The target is a bacterial HEPN domain protein.

Target sequence: MRHSRELADVLLRKAEQDEFALDKLIPDPNSPDEIIGFHAQQAIEKMLKAVLASAAVRYRYTHDLVELLDLLRKNSIACPKELEDVTALTPFAAILRYEDEVVQTERPLDRLWARACVRRVRVWAVSAMREKRTD

Starting binder sequence: SFRPSPKLKAMIEEERALKRRFFAVAKQNSPGNRRIPWGVLFELQRQAFAVEDQIVAELEEELRNS

Modelled complex:
Amino acid sequence: MRHSRELADVLLRKAEQDEFALDKLIPDPNSPDEIIGFHAQQAIEKMLKAVLASAAVRYRYTHDLVELLDLLRKNSIACPKELEDVTALTPFAAILRYEDEVVQTERPLDRLWARACVRRVRVWAVSAMREKRTD
Amino acid sequence: SFRPSPKLKAMIEEERALKRRFFAVAKQNSPGNRRIPWGVLFELQRQAFAVEDQIVAELEEELRNS
């Protein structure tokens, strides 16, 4: 597969779109926490998949951030333990499957924490993918 | 270089249109009126996510099959 870098780049660009949505929605107190949590989860999922793709590691269709982090570790990709907190965002992936998902019925989302999680994963993912480039 | 199939191109165009509509609706929020029609925003997000998910899956397939 000579296109692993292309897939990784696409995933990072789509993660940027989720980050842009976060930055527009977080300051508005009327924005639903469910949509904010969804975009945070999606950004992180795409960033983890981008790192896996850049290393030519196959992943299955999943929204489970625990599974993706485990796959990174299984393939000896250095992933800081501080990133494990982001797995609390996994339930937000279900919000847009439009079934009786319960994520929106619990406690308020810590919006600053969610944004910080996304930032930490981006910083790590960019560094991890830079080490895989031929330049 | 990767060249997306016509199917993949159509899905990409559909996703872009849905996201454009989402941000246009979200921009209607004004300082003096903070009611956003969240049902409409949820539906647009749900549709865009479903298409995006299919795009990523199709892209993975097409890139794997070189």

All structures and binding outcomes described here come from computational prediction, and none has been measured.

## Mutant R34E

Predicted binding strength for the R34E mutant seems level with the baseline, the best design so far, which at this point is the starting binder. Arg34, in the loop between the binder's two helices, rests against the target's Asn30, whereas glutamate only grazes it. Since even a reversal of charge makes little difference, this contact probably contributes little. The replacement is not kept.

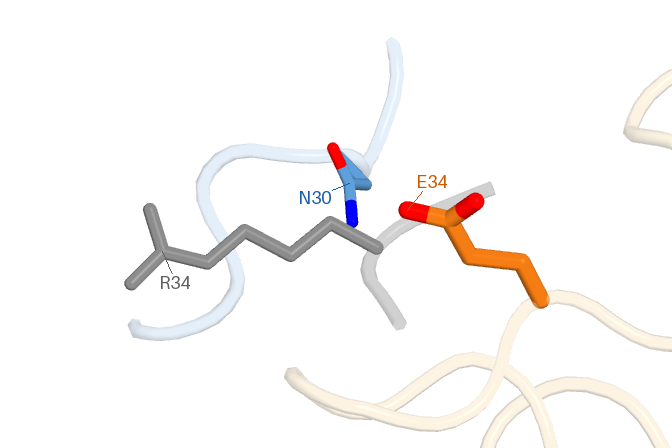
R34E beside target Asn30, with the old binder laid onto the new pose, the old side chain in gray, the new one in orange and target residues in blue. Here and below, any dashes link polar atoms that lie close in one sampled model; the text goes by what most predictions agree on, which may be fewer bonds.

## Mutant F2Y, E15Y

When F2Y and E15Y are introduced, the complex with the target is predicted to be weaker. In the baseline, Phe2 near the binder's N-terminus lies against target His3, and Glu15 in the first helix forms a salt bridge with target Lys14. The mutant cannot be placed reliably, so its contacts are unknown. Losing the negative charge beside Lys14 is a plausible cause, although the added hydroxyl at position 2 cannot be excluded. Both replacements are discarded.

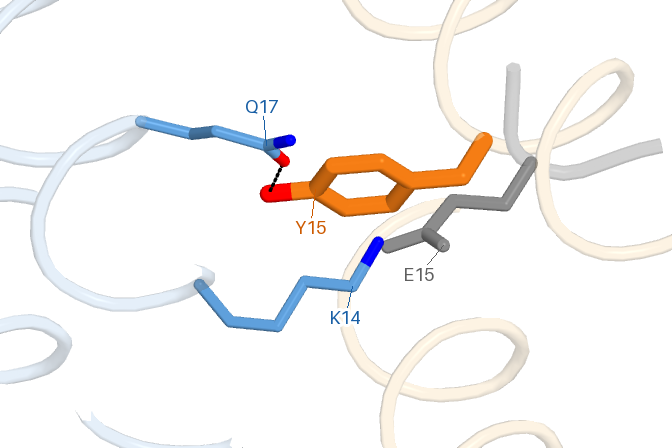
E15Y with target Lys14 and Gln17.

## Mutant R46L, E52M

Relative to the baseline, R46L and E52M together are predicted to be detrimental to binding. Both lie in the binder's second helix, where Arg46 only brushes target Leu96, while Glu52 packs against and forms salt bridges with target Lys14 and Lys46. No dependable pose emerges for the mutant. Methionine offers these lysines no countercharge, which makes E52M the likelier culprit, though the pair is not separated. The baseline stands.

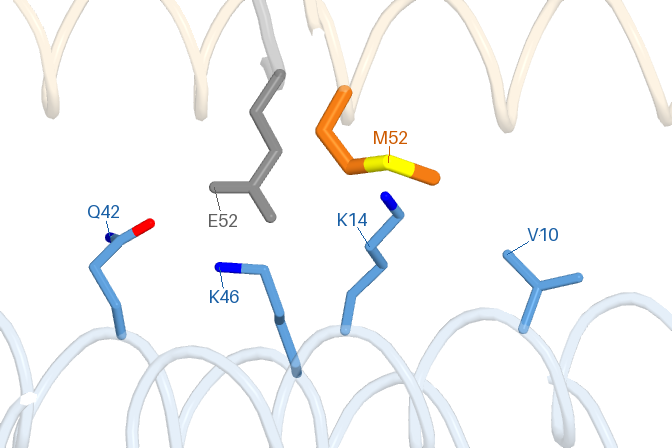
E52M among target Val10, Lys14, Gln42 and Lys46.

## Mutant S1E

Adding S1E to the binder is expected to make binding no different. The terminal Ser1 makes only glancing contact with target His3 and Glu6, and glutamate settles on no partner. A chain end is often mobile and solvated, which may explain why the charge is tolerated without benefit. Ser1 stays.

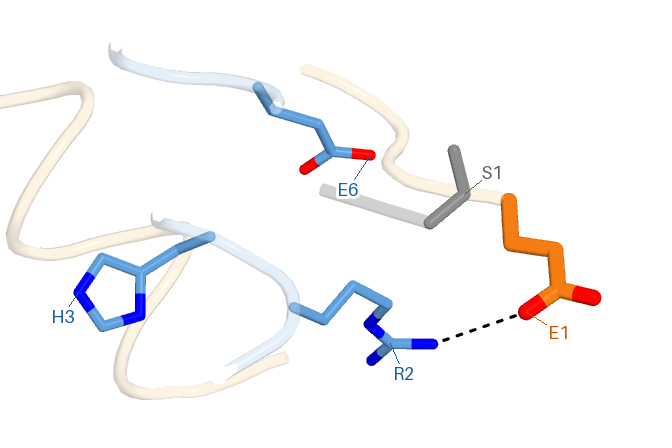
S1E near target Arg2, His3 and Glu6.

## Mutant W38L, D53E

Predicted binding strength for the W38L, D53E mutant seems about equal to that of the baseline. Trp38, early in the binder's second helix, covers target Leu25, Asn30, Ser31, Pro32 and Ile35 and hydrogen bonds to the Asn30 backbone. Leucine only skims this surface. Glu53 preserves the hydrogen bond from Asp53 to target Tyr61 but not the packing, and binder Val56 gains contact with target Lys14. The contacts do not clearly explain why losing so much tryptophan surface costs so little. Neither replacement is adopted.

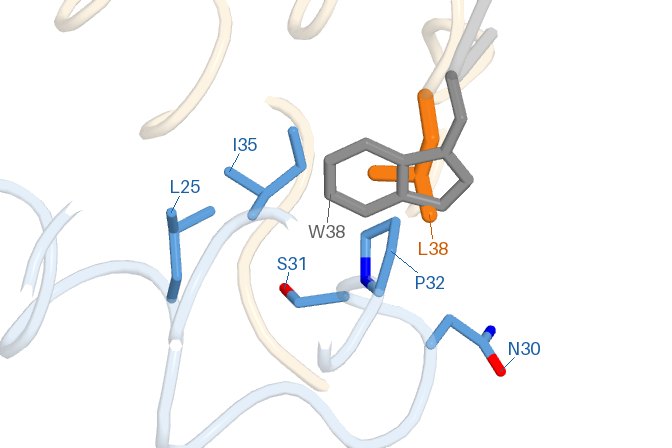
W38L with target Leu25, Asn30, Ser31, Pro32 and Ile35.

## Mutant R34Q

When R34Q is introduced, the modelled complex is about as tight as before. Glutamine in the binder's loop gives up the arginine's contact with target Asn30, while binder Asp53, far away, acquires a salt bridge with target Arg97. Positive, negative and neutral side chains have now fared alike at position 34, suggesting that it is peripheral. The baseline is unchanged.

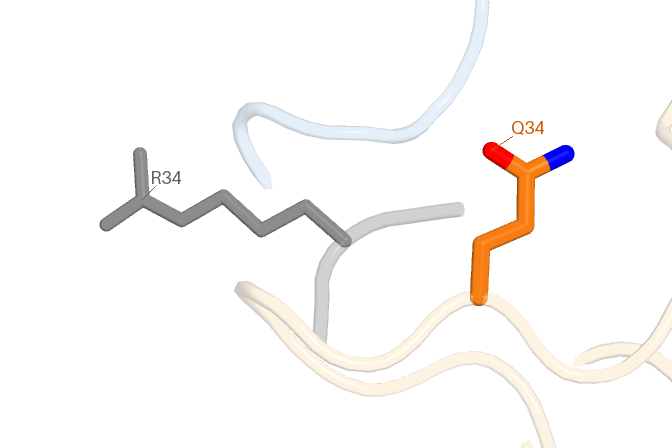
R34Q, with the old binder laid onto the new pose and no target residue close enough to be drawn.

## Mutant K19G, E52Q

The combination of K19G and E52Q is likely, by prediction, to harm binding relative to the baseline. Lys19 in the binder's first helix hydrogen bonds to target Gln17, and glycine removes that side chain while also favoring helices poorly. Glutamine retains the shape of Glu52 but lacks the charge that pairs with target Lys14 and Lys46. The mutant's position on the target is uncertain, and either replacement could be responsible. Both are dropped.

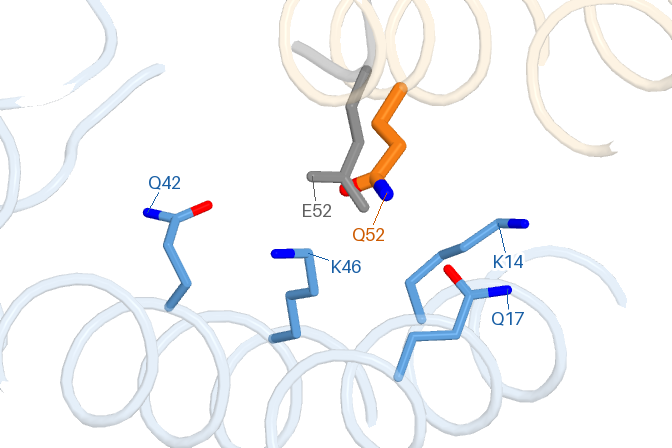
E52Q with target Lys14, Gln17, Gln42 and Lys46.

## Mutant R64F

Adding R64F to the binder should, in the prediction, make binding much tighter. Arg64, at the end of the binder's second helix, holds a positive charge close to target Arg58. Phenylalanine instead nestles among target Met1, Ser4, Leu7, Ala53 and Tyr59, and a backbone hydrogen bond forms with Arg58. The gain probably comes from relieving the repulsion and covering a largely nonpolar patch with an aromatic ring.

Contacts also adjust along the helix. Binder Gln45, Phe49 and Val56 gain target Ile35, His39 and Lys14, respectively, while binder Phe49 and Leu59 lose target Gln42 and Val10. This mutant becomes the baseline.

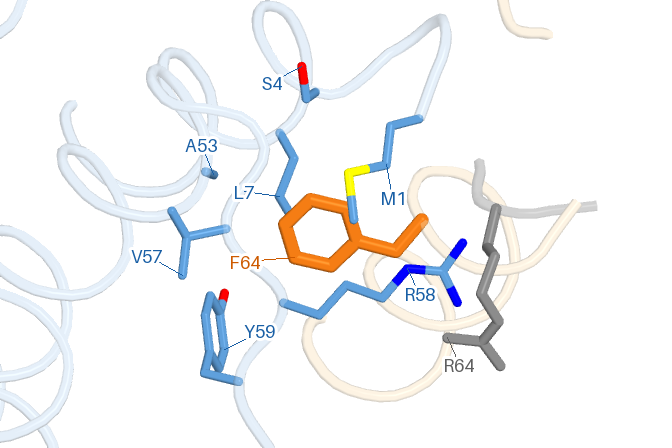
R64F among target Met1, Ser4, Leu7, Ala53, Arg58 and Tyr59.

## Mutant N29A

Predicted binding strength for the N29A mutant seems higher than for the baseline. Asn29 in the binder's loop hardly reaches target Asp28, whereas alanine packs against it, and binder Lys27 now lies against target Phe20. A small side chain may let the loop settle closer to the target without burying a polar amide. N29A joins R64F in the baseline.

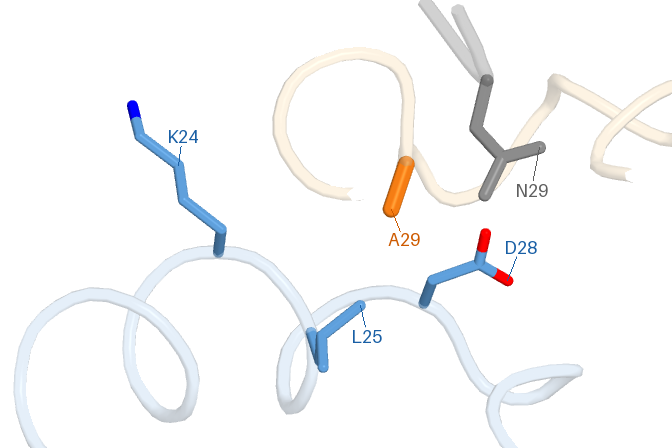
N29A near target Lys24, Leu25 and Asp28, with the old binder laid onto the new pose.

## Mutant P31K

When P31K is introduced, the computed complex is weaker. Pro31, in the same binder loop, lightly touches target Pro27, Asp28 and Pro29, and lysine makes no lasting contact. The binder's second helix picks up some packing, but binder Lys19, Lys27 and Trp38 lose theirs against target Gln17, Phe20 and Asp28, respectively. Proline restricts the backbone, so its value may lie in shaping the loop and positioning the flanking helices. It is retained.

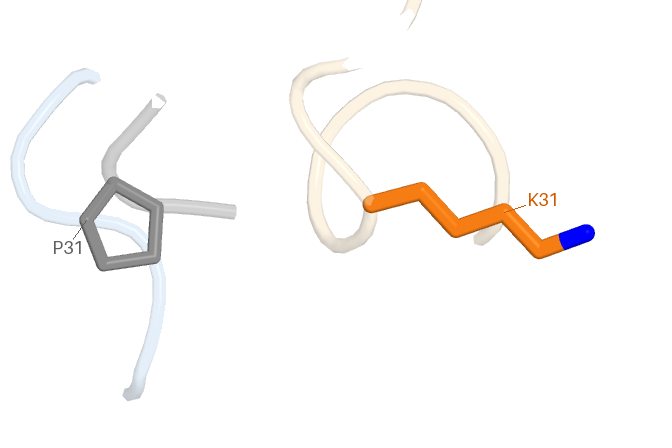
P31K, with the old binder laid onto the new pose and no target residue near enough to be shown.

## Mutant F22L

Relative to the baseline, F22L is predicted to be strongly detrimental to binding. Phe22 extends from the binder's first helix to target Ala21 and His39, and leucine holds neither contact. Binder Lys19 and Phe23 also cease to pack against target Gln17, and binder Lys27 leaves target Phe20. Although binder Phe49 regains target Gln42, the pattern suggests that the reach of the Phe22 ring helps seat the whole first helix. The replacement is rejected.

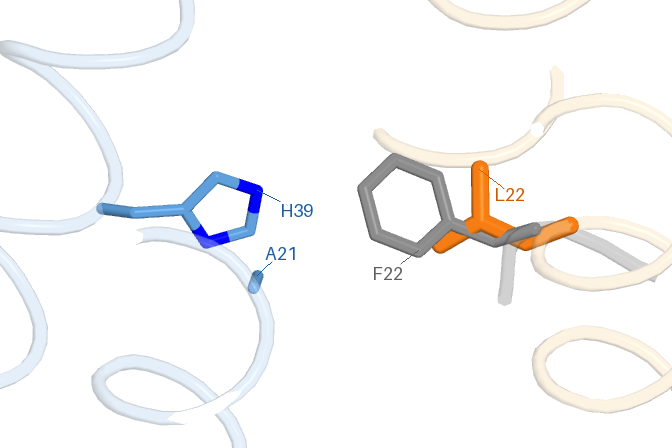
F22L with target Ala21 and His39.

## Mutant E15R

Adding E15R to the binder is expected to make binding far weaker. The salt bridge from binder Glu15 to target Lys14 gives way to neighboring positive charges. The binder shifts on the target, and its Lys19 loses both the hydrogen bond and the packing with target Gln17. Together with the earlier tyrosine mutant, this points to a preference for an acid at position 15. Glu15 stays.

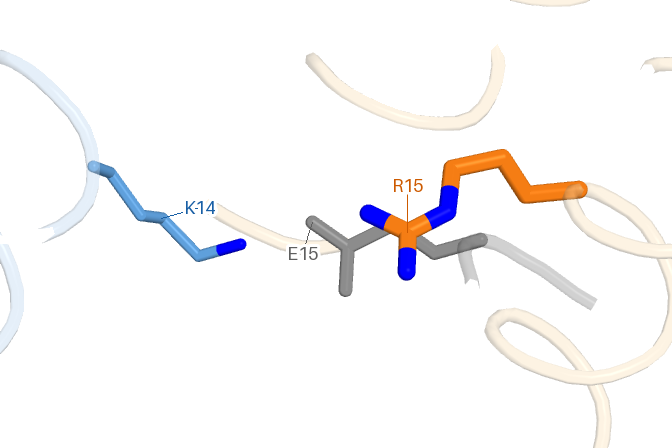
E15R beside target Lys14.

## Mutant N33Y, F42L

Predicted binding strength for the N33Y, F42L mutant seems level with the baseline. In the binder's loop, Asn33 grazes target Asp28, and tyrosine merely grazes target Asn30 instead. In the second helix, Phe42 contacts target Ile35 and Ile95, while leucine keeps only Ile35. Unless the replacements offset each other, position 42 appears not to need a ring. Neither is carried forward.

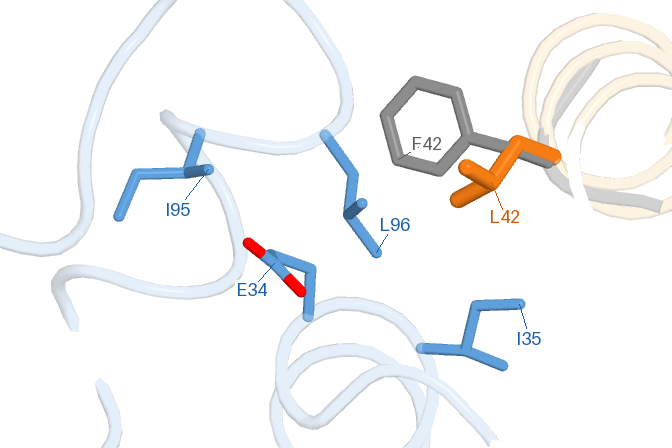
F42L with target Glu34, Ile35, Ile95 and Leu96.

## Mutant K19Q

When K19Q is introduced, the complex is predicted to be much weaker. Binder Lys19 packs against and hydrogen bonds to target Gln17, despite lying near the like charge of target Lys14. Glutamine removes that repulsion but finds no stable partner. Binder Phe22 also loses target Ala21 and His39, and binder Phe23 loses Gln17, against small packing gains in the second helix. The long lysine side chain apparently helps hold the first helix in place, which would also fit the glycine mutant. The baseline is kept.

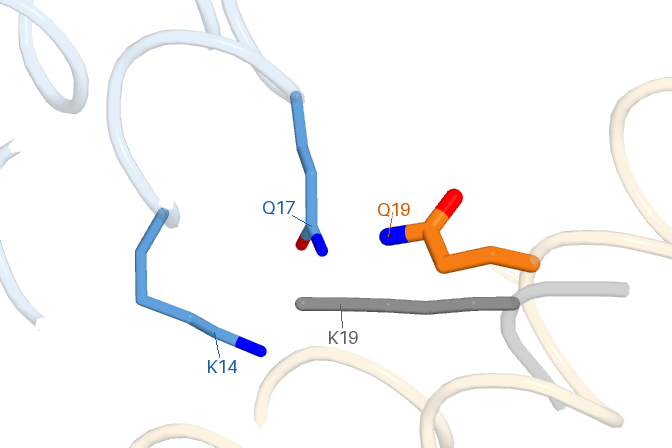
K19Q with target Lys14 and Gln17.

## Mutant R46E

R46E is predicted to be neutral for binding relative to the baseline. Binder Arg46 now lies against target Ile95, while glutamate only brushes Ile95 and Leu96. Distant contacts are exchanged, with binder Phe2, Pro31 and Leu63 gaining packing and binder Phe64 losing target Leu7 and Ala53. This tolerance of charge reversal strengthens the suspicion that E52M caused the loss in the earlier R46L, E52M mutant. R46E is not adopted.

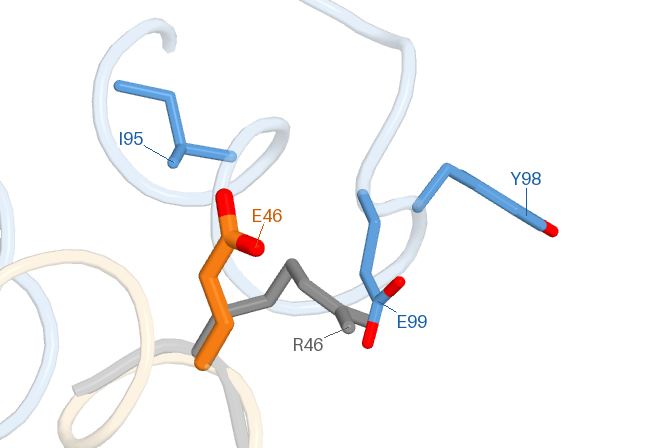
R46E near target Ile95, Tyr98 and Glu99.

## Mutant F23W, D53E

Adding F23W and D53E to the binder is expected to weaken binding greatly. Phe23 in the binder's first helix packs against target Gln17, Phe20 and Ala21, whereas tryptophan trades Gln17 for Lys24. Binder Lys19 loses its packing against Gln17, and binder Phe22 loses target Ala21 and His39. Glu53 keeps target Tyr61 and gives up Leu96, but adds a hydrogen bond to His63 and a salt bridge with Arg97.

Because D53E appeared earlier in a neutral mutant, the bulkier ring at position 23 is the more probable cause, perhaps by displacing the first helix. Neither replacement is tested alone, however, and both are discarded.

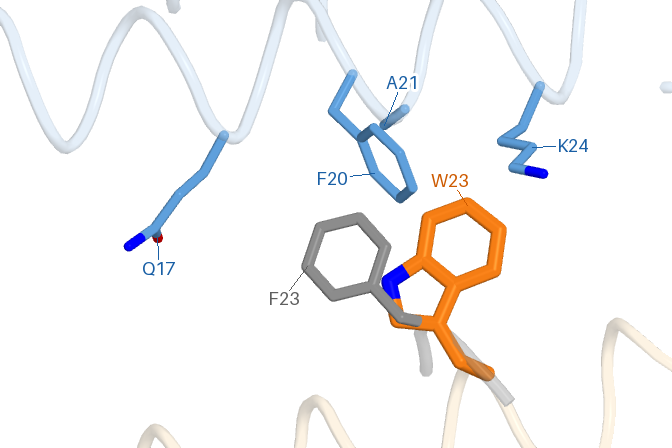
F23W with target Gln17, Phe20, Ala21 and Lys24.

## Mutant F42R, L63M

Predicted binding strength for the F42R, L63M mutant seems higher than for the baseline. Binder Arg42 preserves the phenylalanine's contacts with target Ile35 and Ile95 and also packs against Glu34, where its charge may be welcome, although no salt bridge is seen. Near the binder's C-terminus, Leu63 contacts only target His3, while the longer, more flexible methionine also reaches Glu6 and Leu7. Binder Phe64 loses target Ala53. Both replacements broaden the contact surface, so the gain cannot be assigned to either, and both are kept.

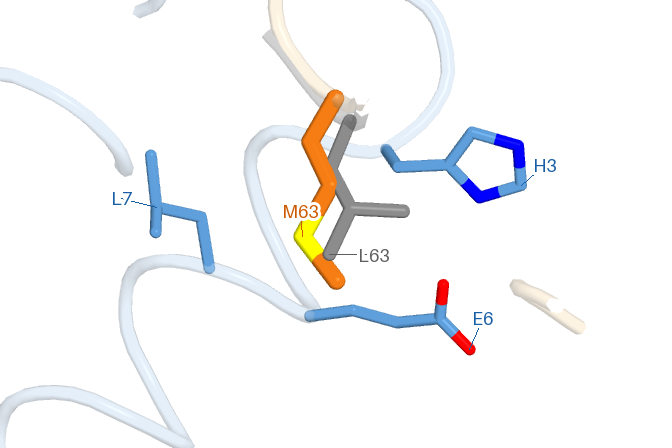
L63M with target His3, Glu6 and Leu7.

## What the target favors

The best design overall carries N29A, F42R, L63M and R64F. Its interface is modelled with confidence, and it is predicted to bind far better than the starting binder.

Final binder sequence: SFRPSPKLKAMIEEERALKRRFFAVAKQASPGNRRIPWGVLRELQRQAFAVEDQIVAELEEEMFNS

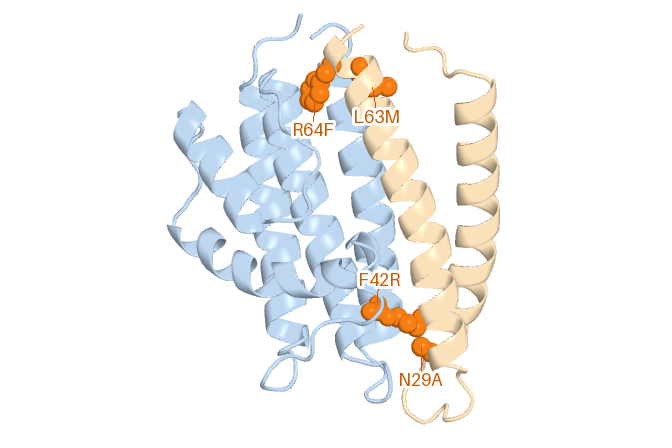
The whole final complex, with the target in pale blue, the binder in pale orange and the side chains that differ from the start as orange spheres.

The predictions favor a nonpolar end to the binder's second helix, above all phenylalanine at position 64 against target Met1, Leu7 and Tyr59, in place of a positive charge near target Arg58. Methionine at 63 and arginine at 42 are supported as a pair. Further along the interface, binder Gln45 and Phe49 meet target Phe38 and His39, and binder Glu60 engages target Lys49 and Tyr59, though these positions remain untested.

On the first helix, the predictions favor Glu15 opposite target Lys14, Lys19 against target Gln17, and phenylalanines at 22 and, less certainly, 23, facing target His39 and Phe20. Binder Glu52 probably needs its negative charge for target Lys46 and Lys14. The connecting loop fares best with a small residue at 29 and proline at 31, while positions 1, 34 and 46 appear tolerant.

The changes to avoid, on this computed evidence, are removing or reversing the acids that face the target's lysines, shortening Lys19, resizing the rings of the first helix and giving up the loop's proline.